The site on this DUF2059 domain-containing protein from Tateyamaria poses a mixed chemical problem. Its helices present a broad spread of leucine, methionine and phenylalanine side chains next to a small cluster of charges, and a binder must accommodate both. Every outcome below is a prediction drawn from a computed structure of the complex, and neither is measured.

Target sequence: MKSIICAVAFAATLATQATADVEADLDYLISQQVNRTMFEGALIAQRPLLVGAIENELRKRGMSVSDIERFLDIFMEEFIDEFTETMQDEARSMYKETFSEQEITDIAAFLRTPSGQAMVAATPSLMADGARRGQIAGVEAGNNAAPRVLRRIREEGITFDNPALIDQMIDEFDI

Starting minibinder, 64 residues: MSLVEEFLDLFRESLDDGDDDEFYESIKSIVEEVVGGDDDDSIFAYPIMYFLYSLFRILKFIIN

In silico complex, binder last:
């Protein structure tokens, strides 16, 4: 009896500790991927436009606010706090649905390494540069693919209402 | 025209016409279209869209 009770208590202690470790790894993972700084910059950049536009609309209607800038700053602060918290809660659910406990542990361990931190720090720059490079690649891919598509359309006997259209397009692309 | 300017135009129209339901549906439609897209602009637009949606709902209620 005592040995069985001790085994159950020990197992429950280990399960509680393992669950707490996964939750700590999730907290760390989420803090690195979804954070306040991520959202804050985009909203603050809009502040001058919003102040001017809202004051103007209120004035047109004979209304005023004693301090529109302070009103917007308070609203931005509270919104960013609630939005960040909500997004972190959603990310927690998403990660639990997507990854095993072992994968969460492994991902969190990677993000704690110097290379993991370097990747986190570089992510905004990589996303911006990747978007620019993707635009270039998309244009190049479209230009290179178009003649091959037109030839395959002709070879497969795909036609449009104007059958000369395919030949005209092939001549336009010099193929 | 930026996303902020587009939302401001919808806000102005709603204040002039007074159709609250059309305003809220127009904003919701823009939000749903951006969320459903895979444009890079949609990633950076999310916090701006939801902030503007919340702000203009409150301002429209206060003004009307």
């Amino acid at each position: 009896m005592k040995s069985i009770i001790c085994a159950v208590a020990f197992a429950a202690t280990l399960a509680t500790q393992a669950t707490a470790d996964v939750e700590a790894d999730l907290d760390y993972l989420i803090s690195q991927q979804v954070n306040r700084t991520m959202f804050e910059g985009a909203l603050i950049a809009q502040r001058p436009l919003l102040v001017g536009a809202i004051e103007n609309e209120l004035r047109k209607r004979g209304m005023s606010v004693s301090d529109i800038e302070r009103f917007l700053d308070i609203f931005m602060e509270e919104f960013i706090d609630e939005f960040t918290e909500t997004m972190q809660d959603e990310a927690r659910s998403m990660y639990k649905e997507t990854f095993s406990e072992q994968e969460i542990t492994d991902i969190a361990a990677f993000l704690r390494t110097p290379s993991g931190q370097a990747m986190v720090a570089a992510t905004p720059s990589l996303m911006a540069d990747g978007a620019r490079r993707g635009q270039i690649a998309g244009v190049e891919a479209g230009n290179n693919a178009a003649p091959r598509v037109l030839r395959r359309i002709r070879e497969e006997g795909i036609t449009f209402d104007n059958p000369a259209l395919i030949d005209q397009m092939i001549d336009e692309f010099d193929i | 025209m930026s996303l902020v300017e587009e939302f401001l135009d919808l806000f102005r129209e709603s204040l002039d016409d007074g159709d609250d339901d059309e305003f809220y549906e127009s904003i919701k439609s823009i939000v749903e279209e951006v969320v459903g897209g895979d444009d890079d602009d949609s990633i950076f637009a999310y916090p701006i869209m939801y902030f503007l949606y919340s702000l203009f709902r409150i301002l429209k209620f206060i003004i009307n």

Binder helix 1 runs along the target from Gln46 to Arg61, while helix 3 lies against a nonpolar surface that includes target Leu50, Phe71, Phe75 and Phe79. Each step applies swaps to the incumbent, the best design so far. Swaps always refer to binder positions.

Step 1 is R12K+S54F. Binder Arg12 forms a salt bridge with target Glu57, and Ser54 grazes target Phe75 and Phe79. The pair is predicted to strengthen binding and becomes the incumbent. Lys12 still touches Glu57, without the salt bridge, and Phe54 rests on Phe75. Binder Phe56 gains target Leu50 and Ile54, and binder Ile58 gains target Phe71, while binder Tyr50 and Ile63 loosen. Added nonpolar burial may outweigh the lost bridge, though neither swap is tested alone.

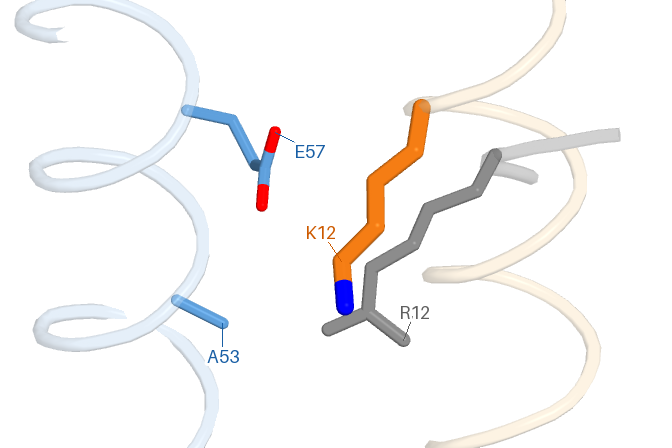
R12K beside target Ala53 and Glu57, with the old side chain gray, the new one orange and target residues blue. The close-ups each come from a single predicted structure, whose polar contacts are dashed; the discussion ignores those that don't recur across predictions.

Step 2 alters binder Ile48, which sits against target Ala42, and Tyr50, which skims target Phe79. If we introduce I48T+Y50H, we see much looser predicted binding, and the incumbent stays. No reliable complex emerges, so new contacts cannot be assigned. Both replacements are smaller and more polar, which may suit this greasy patch poorly.

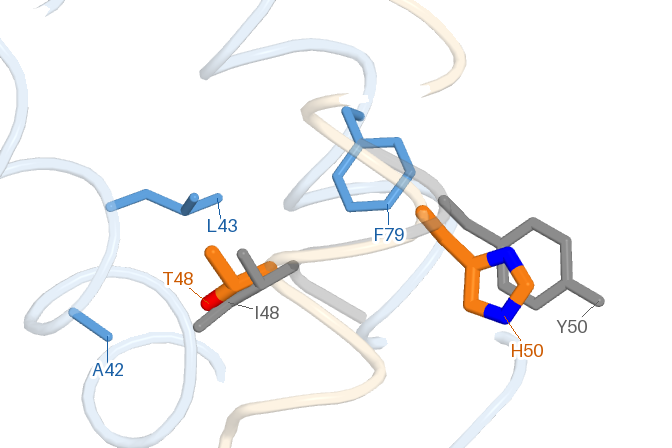
I48T+Y50H with target Ala42, Leu43 and Phe79.

In step 3, binder Val4 starts against target Gln46, Leu49 and Leu50, and Phe11 just reaches target Ile54 and Leu58. If V4M+F11L is made, the binder is expected to bind far worse, so the pair is dropped. Its placement becomes uncertain. Methionine may be too long for the valine's space, or losing the ring may disturb the binder's own packing.

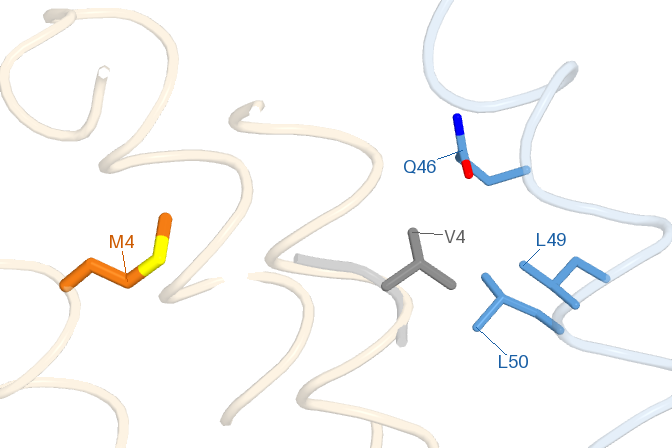
V4M overlaid on the incumbent's pose, with target Gln46, Leu49 and Leu50.

Step 4, D16Y+F56A, replaces an aspartate salt-bridged to target Arg61 and a phenylalanine covering target Leu50 and Ile54. It greatly weakens modelled binding and is set aside. The variant has no dependable binding mode. Removing a charge pair and a large nonpolar contact together could explain this, but their shares are unknown.

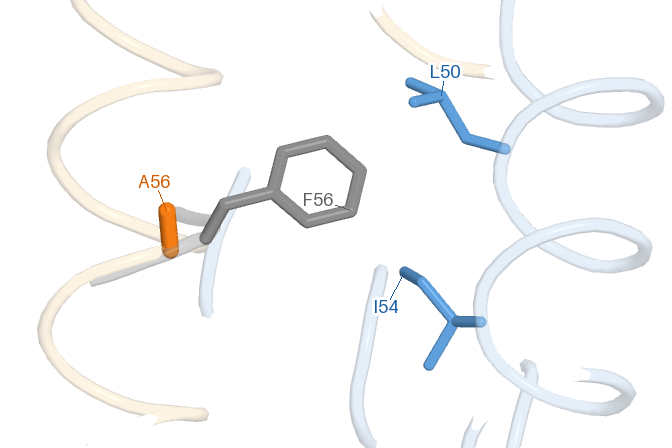
F56A with target Leu50 and Ile54.

Step 5 concerns binder Phe51, nestled among target Leu43, Phe75, Met76 and Phe79, and Ile63, in marginal contact with target Leu58. With F51L+I63F introduced, we see far looser computed binding, and the incumbent holds. The model cannot place the variant with confidence. Leucine probably underfills the space that the ring spans, although extra bulk at position 63 may also interfere.

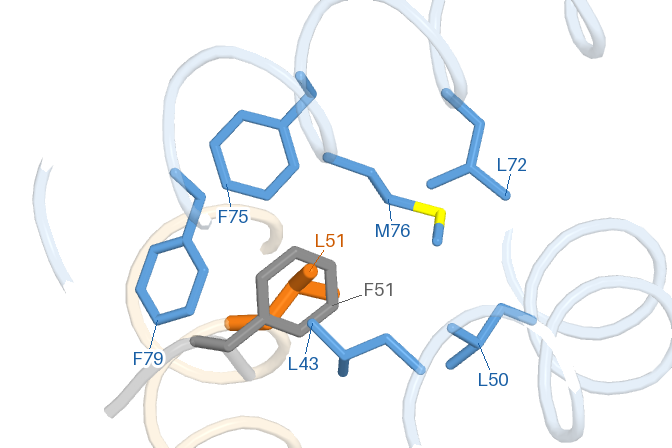
F51L among target Leu43, Leu50, Phe75, Met76 and Phe79.

In step 6, binder Leu15 begins against target Arg61, and Leu55 against target Phe71, Leu72 and Phe75. If L15F+L55Y is made, the binder is predicted to bind much worse, and neither swap is kept. No trustworthy geometry results. One plausible cause is that tyrosine pushes a larger ring and a hydroxyl into a nonpolar hollow with no ready hydrogen-bond partner.

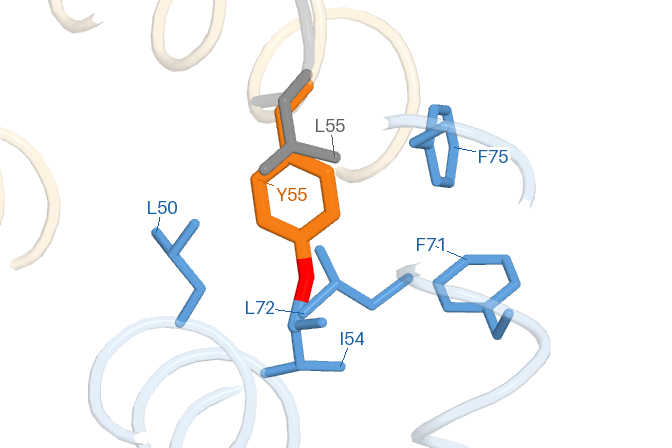
L55Y among target Leu50, Ile54, Phe71, Leu72 and Phe75.

Step 7, L8F+L15R, exchanges the leucine lying on target Leu49 and Ala53 and the one beside target Arg61. It sharply weakens predicted binding and is discarded. The complex is poorly defined. A ring at position 8 may crowd the facing helix, and an arginine at position 15 could repel Arg61.

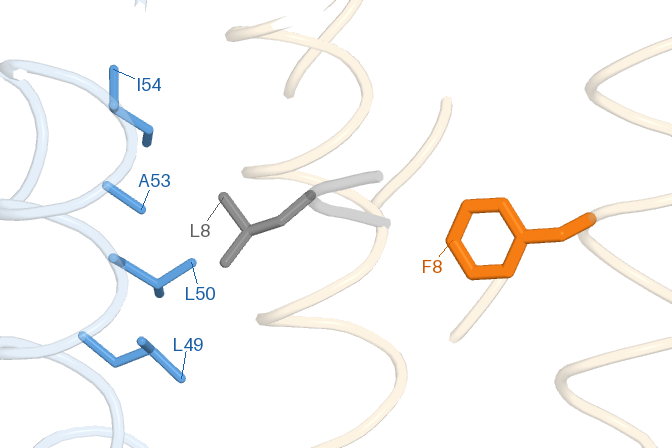
L8F overlaid on the incumbent's pose, with target Leu49, Leu50, Ala53 and Ile54.

Step 8 revisits binder Leu8, on target Leu49 and Ala53, and Tyr50, at the edge of target Phe79. If we introduce L8P+Y50F, we see much looser modelled binding, leaving the incumbent in place. No contacts can be read reliably. Proline is the likelier culprit, since it lacks the backbone hydrogen that a helix needs, but the lost tyrosine hydroxyl may matter too.

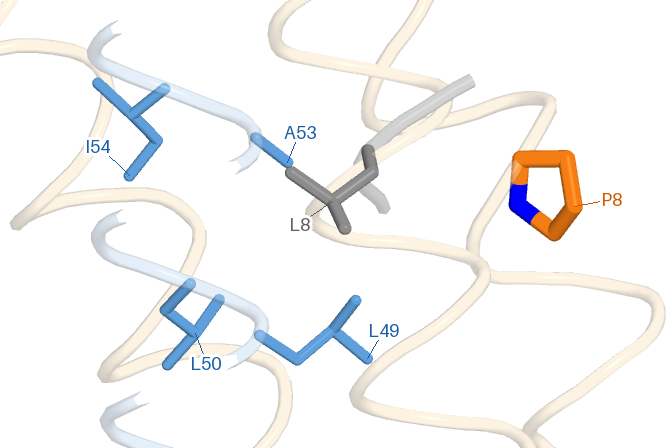
L8P overlaid on the incumbent's pose, near target Leu49 and Ala53.

Step 9 involves binder Phe51, touching target Leu43, Phe75, Met76 and Phe79, and Ile58, touching target Phe71 and Phe75. If F51V+I58Y is made, the binder is expected to bind far worse, and the pair is rejected. The variant finds no convincing position. As in step 5, a smaller residue at 51 may leave a cavity, here perhaps compounded by crowding from the tyrosine.

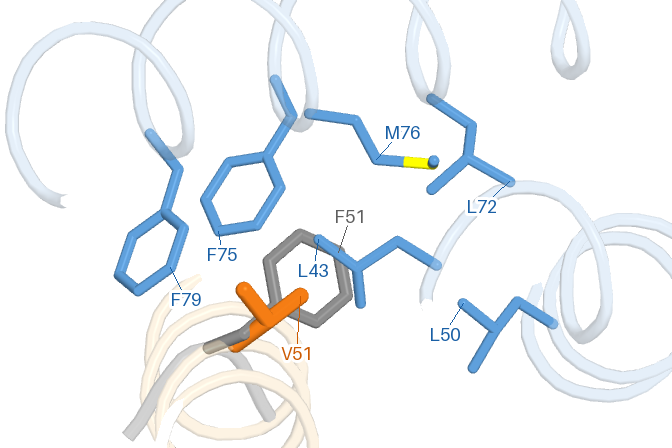
F51V among target Leu43, Leu50, Phe75, Met76 and Phe79.

Step 10 is F44Y+P47L. Binder Phe44 has no consistent target contact, and Pro47 meets target Phe83. The pair leaves predicted binding about unchanged and is not carried forward. Tyr44 reaches target Met38 and Ala42, and Leu47 reaches target Phe39, Leu43, Phe79 and Phe83. The binder also shifts: its Ser26 hydrogen-bonds to target Glu57 and Lys60 and its Ile30 meets target Ala53, but its Val4 leaves the target. Gains and losses appear to cancel.

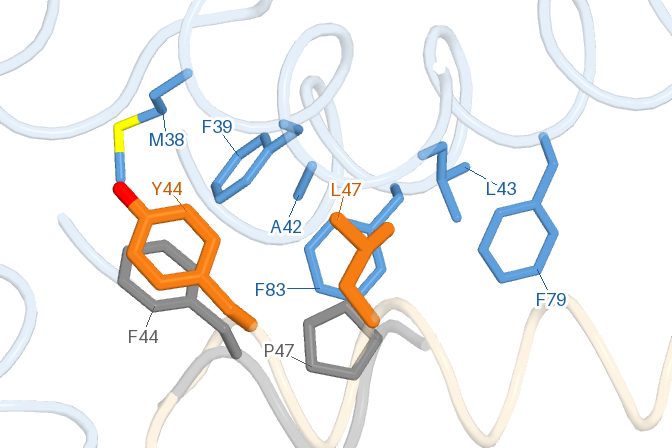
F44Y+P47L with target Met38, Phe39, Ala42, Leu43, Phe79 and Phe83.

In step 11, binder Ile43 has no lasting partner on the target, whereas Leu59 lies against target Ile54 and Phe71. On introducing I43F+L59Q, we see far looser computed binding, and the incumbent remains. The arrangement of the chains is uncertain. Burying a glutamine amide between nonpolar side chains is probably costly, though the added ring could also contribute.

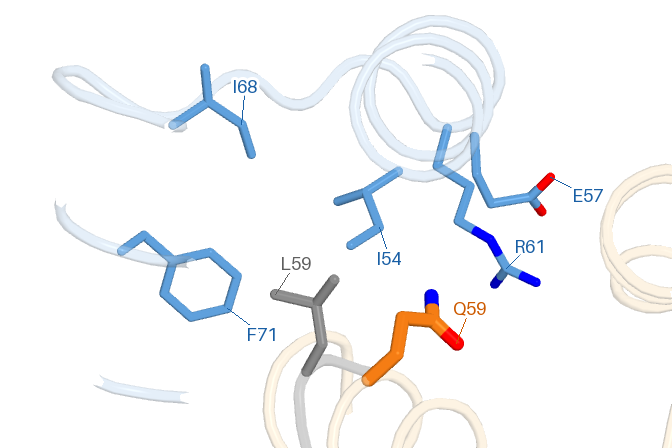
L59Q with target Ile54, Glu57, Arg61, Ile68 and Phe71.

Step 12 changes binder Ile58 and Ile62, which both touch target Phe71, with Ile58 also on target Phe75. If I58L+I62L is made, the binder is predicted to bind better, and this variant becomes the incumbent. The leucines keep the same partners, while binder Phe11 gains target Leu58 and binder Phe51 gains target Leu50. Leucine branches farther from the backbone and favors helices more than isoleucine does, which may let helix 3 seat more closely.

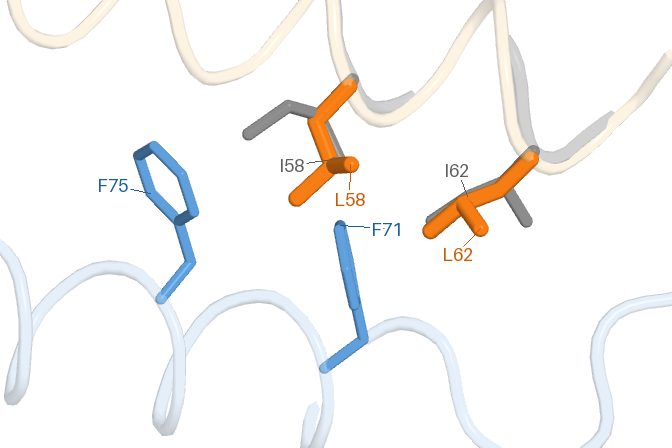
I58L+I62L with target Phe71 and Phe75.

Step 13, Y50F+L58R, replaces the tyrosine brushing target Phe79 and the new leucine on target Phe71 and Phe75. It greatly weakens expected binding and is dropped. No well-defined complex is obtained. Arginine would bring a charge to a spot that leucine shields from water, which seems a larger penalty than removing a hydroxyl.

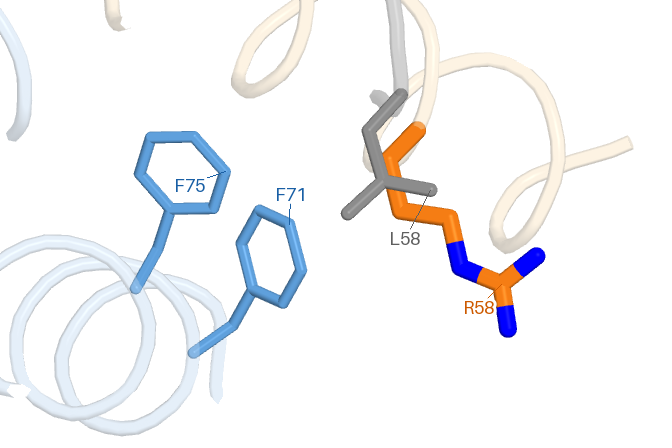
L58R overlaid on the incumbent's pose, with target Phe71 and Phe75.

In step 14, binder Ile48 only lightly touches target Ala42 and Leu43, as Tyr50 does target Phe79. If we introduce I48R+Y50L, we see much looser predicted binding, so the incumbent stands. Arg48 lies against target Gln46, and Leu50 still only skims Phe79. The binder moves, bringing its Ile30, Val34 and Ile63 onto target Ala53, Leu49 and Arg61, respectively, and detaching its Val4. The long, charged arginine may force a less favorable orientation.

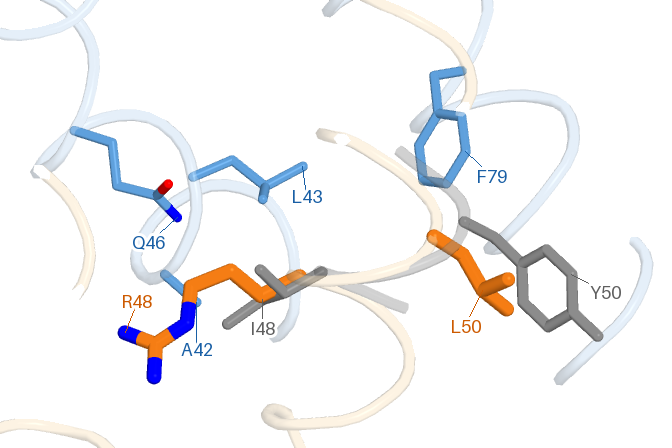
I48R+Y50L with target Ala42, Leu43, Gln46 and Phe79.

Step 15 takes binder Leu58, on target Phe71 and Phe75, and Leu59, on target Ile54 and Phe71. If L58E+L59Y is made, the binder is computed to bind far worse, and the pair is discarded. The variant cannot be positioned reliably. A carboxylate against aromatic rings is probably as unwelcome as the arginine of step 13, and tyrosine may overfill the neighboring position.

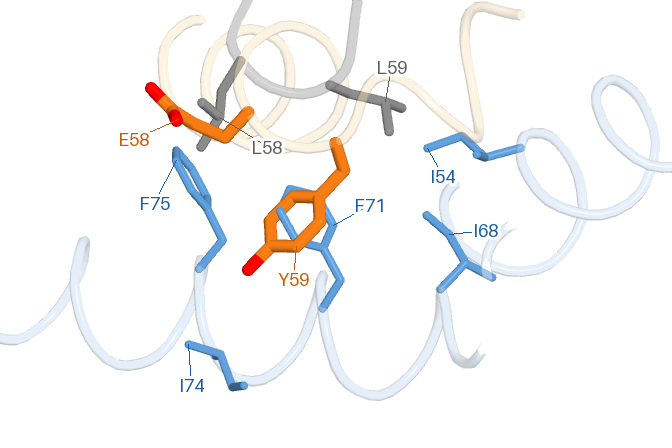
L58E+L59Y overlaid on the incumbent's pose, with target Ile54, Phe71 and Phe75.

Step 16 is V34N+P47M. Binder Val34, in helix 2, makes no persistent target contact, and Pro47 touches target Phe83. The pair strengthens predicted binding and gives the new incumbent. Asn34 remains off the interface, while Met47 spans target Phe39, Leu43 and Phe83. Binder Ile43 gains target Phe83 and Met87, though binder Phe11 loses target Leu58. Flexible methionine may fill this patch without the shift seen with leucine in step 10, but the accompanying swaps differ, so the credit is uncertain.

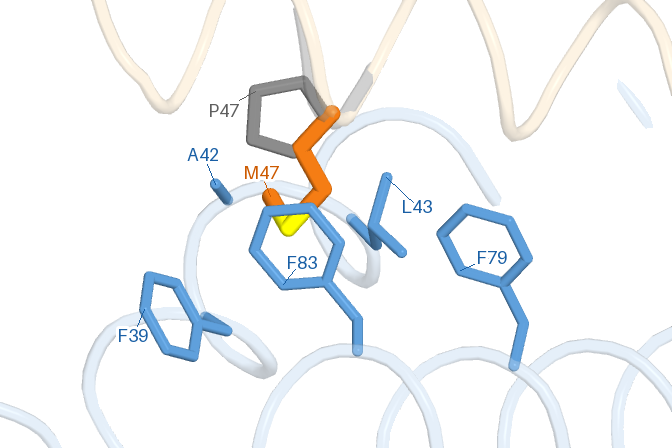
P47M with target Phe39, Ala42, Leu43, Phe79 and Phe83.

Step 17 returns to binder Leu8, against target Leu49 and Ala53, and Tyr50, grazing target Phe79. With L8A+Y50N introduced, we see looser modelled binding, and the incumbent is retained. Ala8 keeps Ala53 but loses Leu49, and Asn50 stays marginal. Binder Phe11 regains target Leu58, while binder Leu15 and Ile43 lose target Met63 and Phe83, respectively. Alanine probably preserves the helix but is too short to replace leucine's packing.

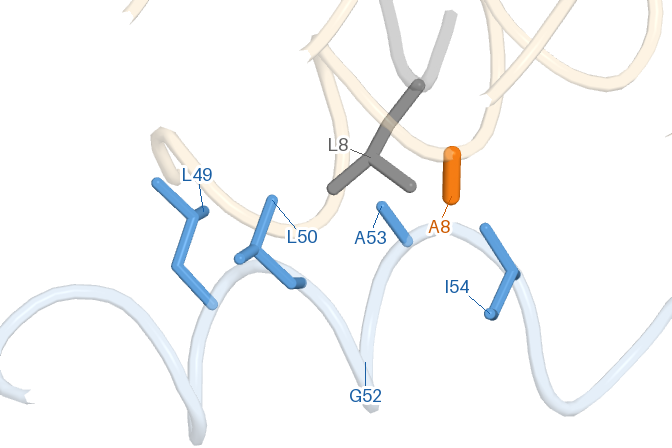
L8A with target Leu49, Leu50, Gly52, Ala53 and Ile54.

In step 18, binder Val4 rests on target Gln46, Leu49 and Leu50, and Ser14 has no regular target contact. If V4E+S14Y is made, the binder is predicted to bind much worse, and the pair is rejected. Glu4 retains only Leu49, and Tyr14 finds no stable partner. Binder Lys12 gains a backbone hydrogen bond to target Arg61, but binder Leu8, Leu15 and Ile43 lose target Leu49, Met63 and Phe83, respectively. A charge beside the target's leucines plausibly unseats helix 1.

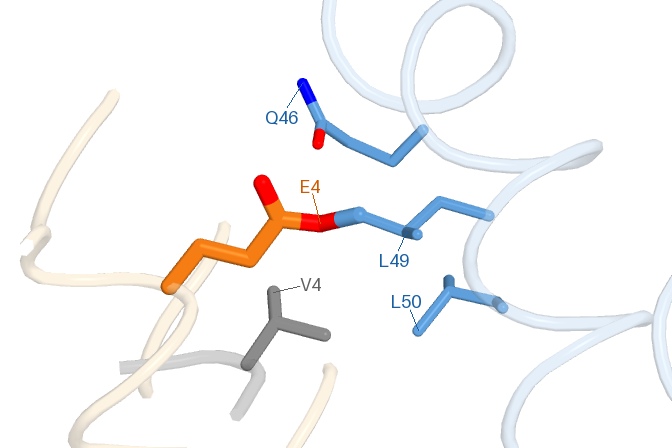
V4E with target Gln46, Leu49 and Leu50.

The best design overall is that of step 16, which carries R12K+V34N+P47M+S54F+I58L+I62L. It is predicted to bind far better than the starting design, and its interface is modelled with confidence.

Final sequence: MSLVEEFLDLFKESLDDGDDDEFYESIKSIVEENVGGDDDDSIFAYMIMYFLYFLFRLLKFLIN

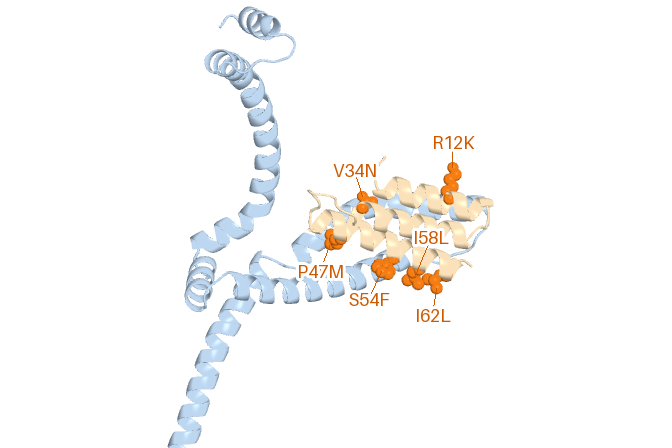
The final complex, with the target pale blue, the binder pale orange and side chains that differ from the start as orange spheres.

For this target, the predictions favor a continuous nonpolar face on binder helix 3, with side chains matched in size to the surface. Its center is an aromatic ring at position 51, set among target Leu43, Leu50, Phe75, Met76 and Phe79. Leucines at 55, 58, 59 and 62 surround target Phe71, and phenylalanine at 56 covers target Leu50 and Ile54, with another phenylalanine accommodated at 54. At the other end, methionine at 47 joins binder Ile43 and Phe44 around target Phe39. On helix 1, the favored residues are a compact valine at 4, leucines at 8 and 15, and an aspartate at 16 paired with target Arg61. The salt bridge to target Glu57 appears dispensable.

Because the swaps come in pairs, lessons about single positions remain inferences. The predictions disfavor designs that shrink positions 8, 51 or 56, put charged or polar groups at 4, 48, 58 or 59, crowd rings into 8, 55, 58 or 59, or place proline within helix 1. Every variant lacking binder Tyr50 also fares worse despite that residue's slight contact, so keeping it is the cautious choice.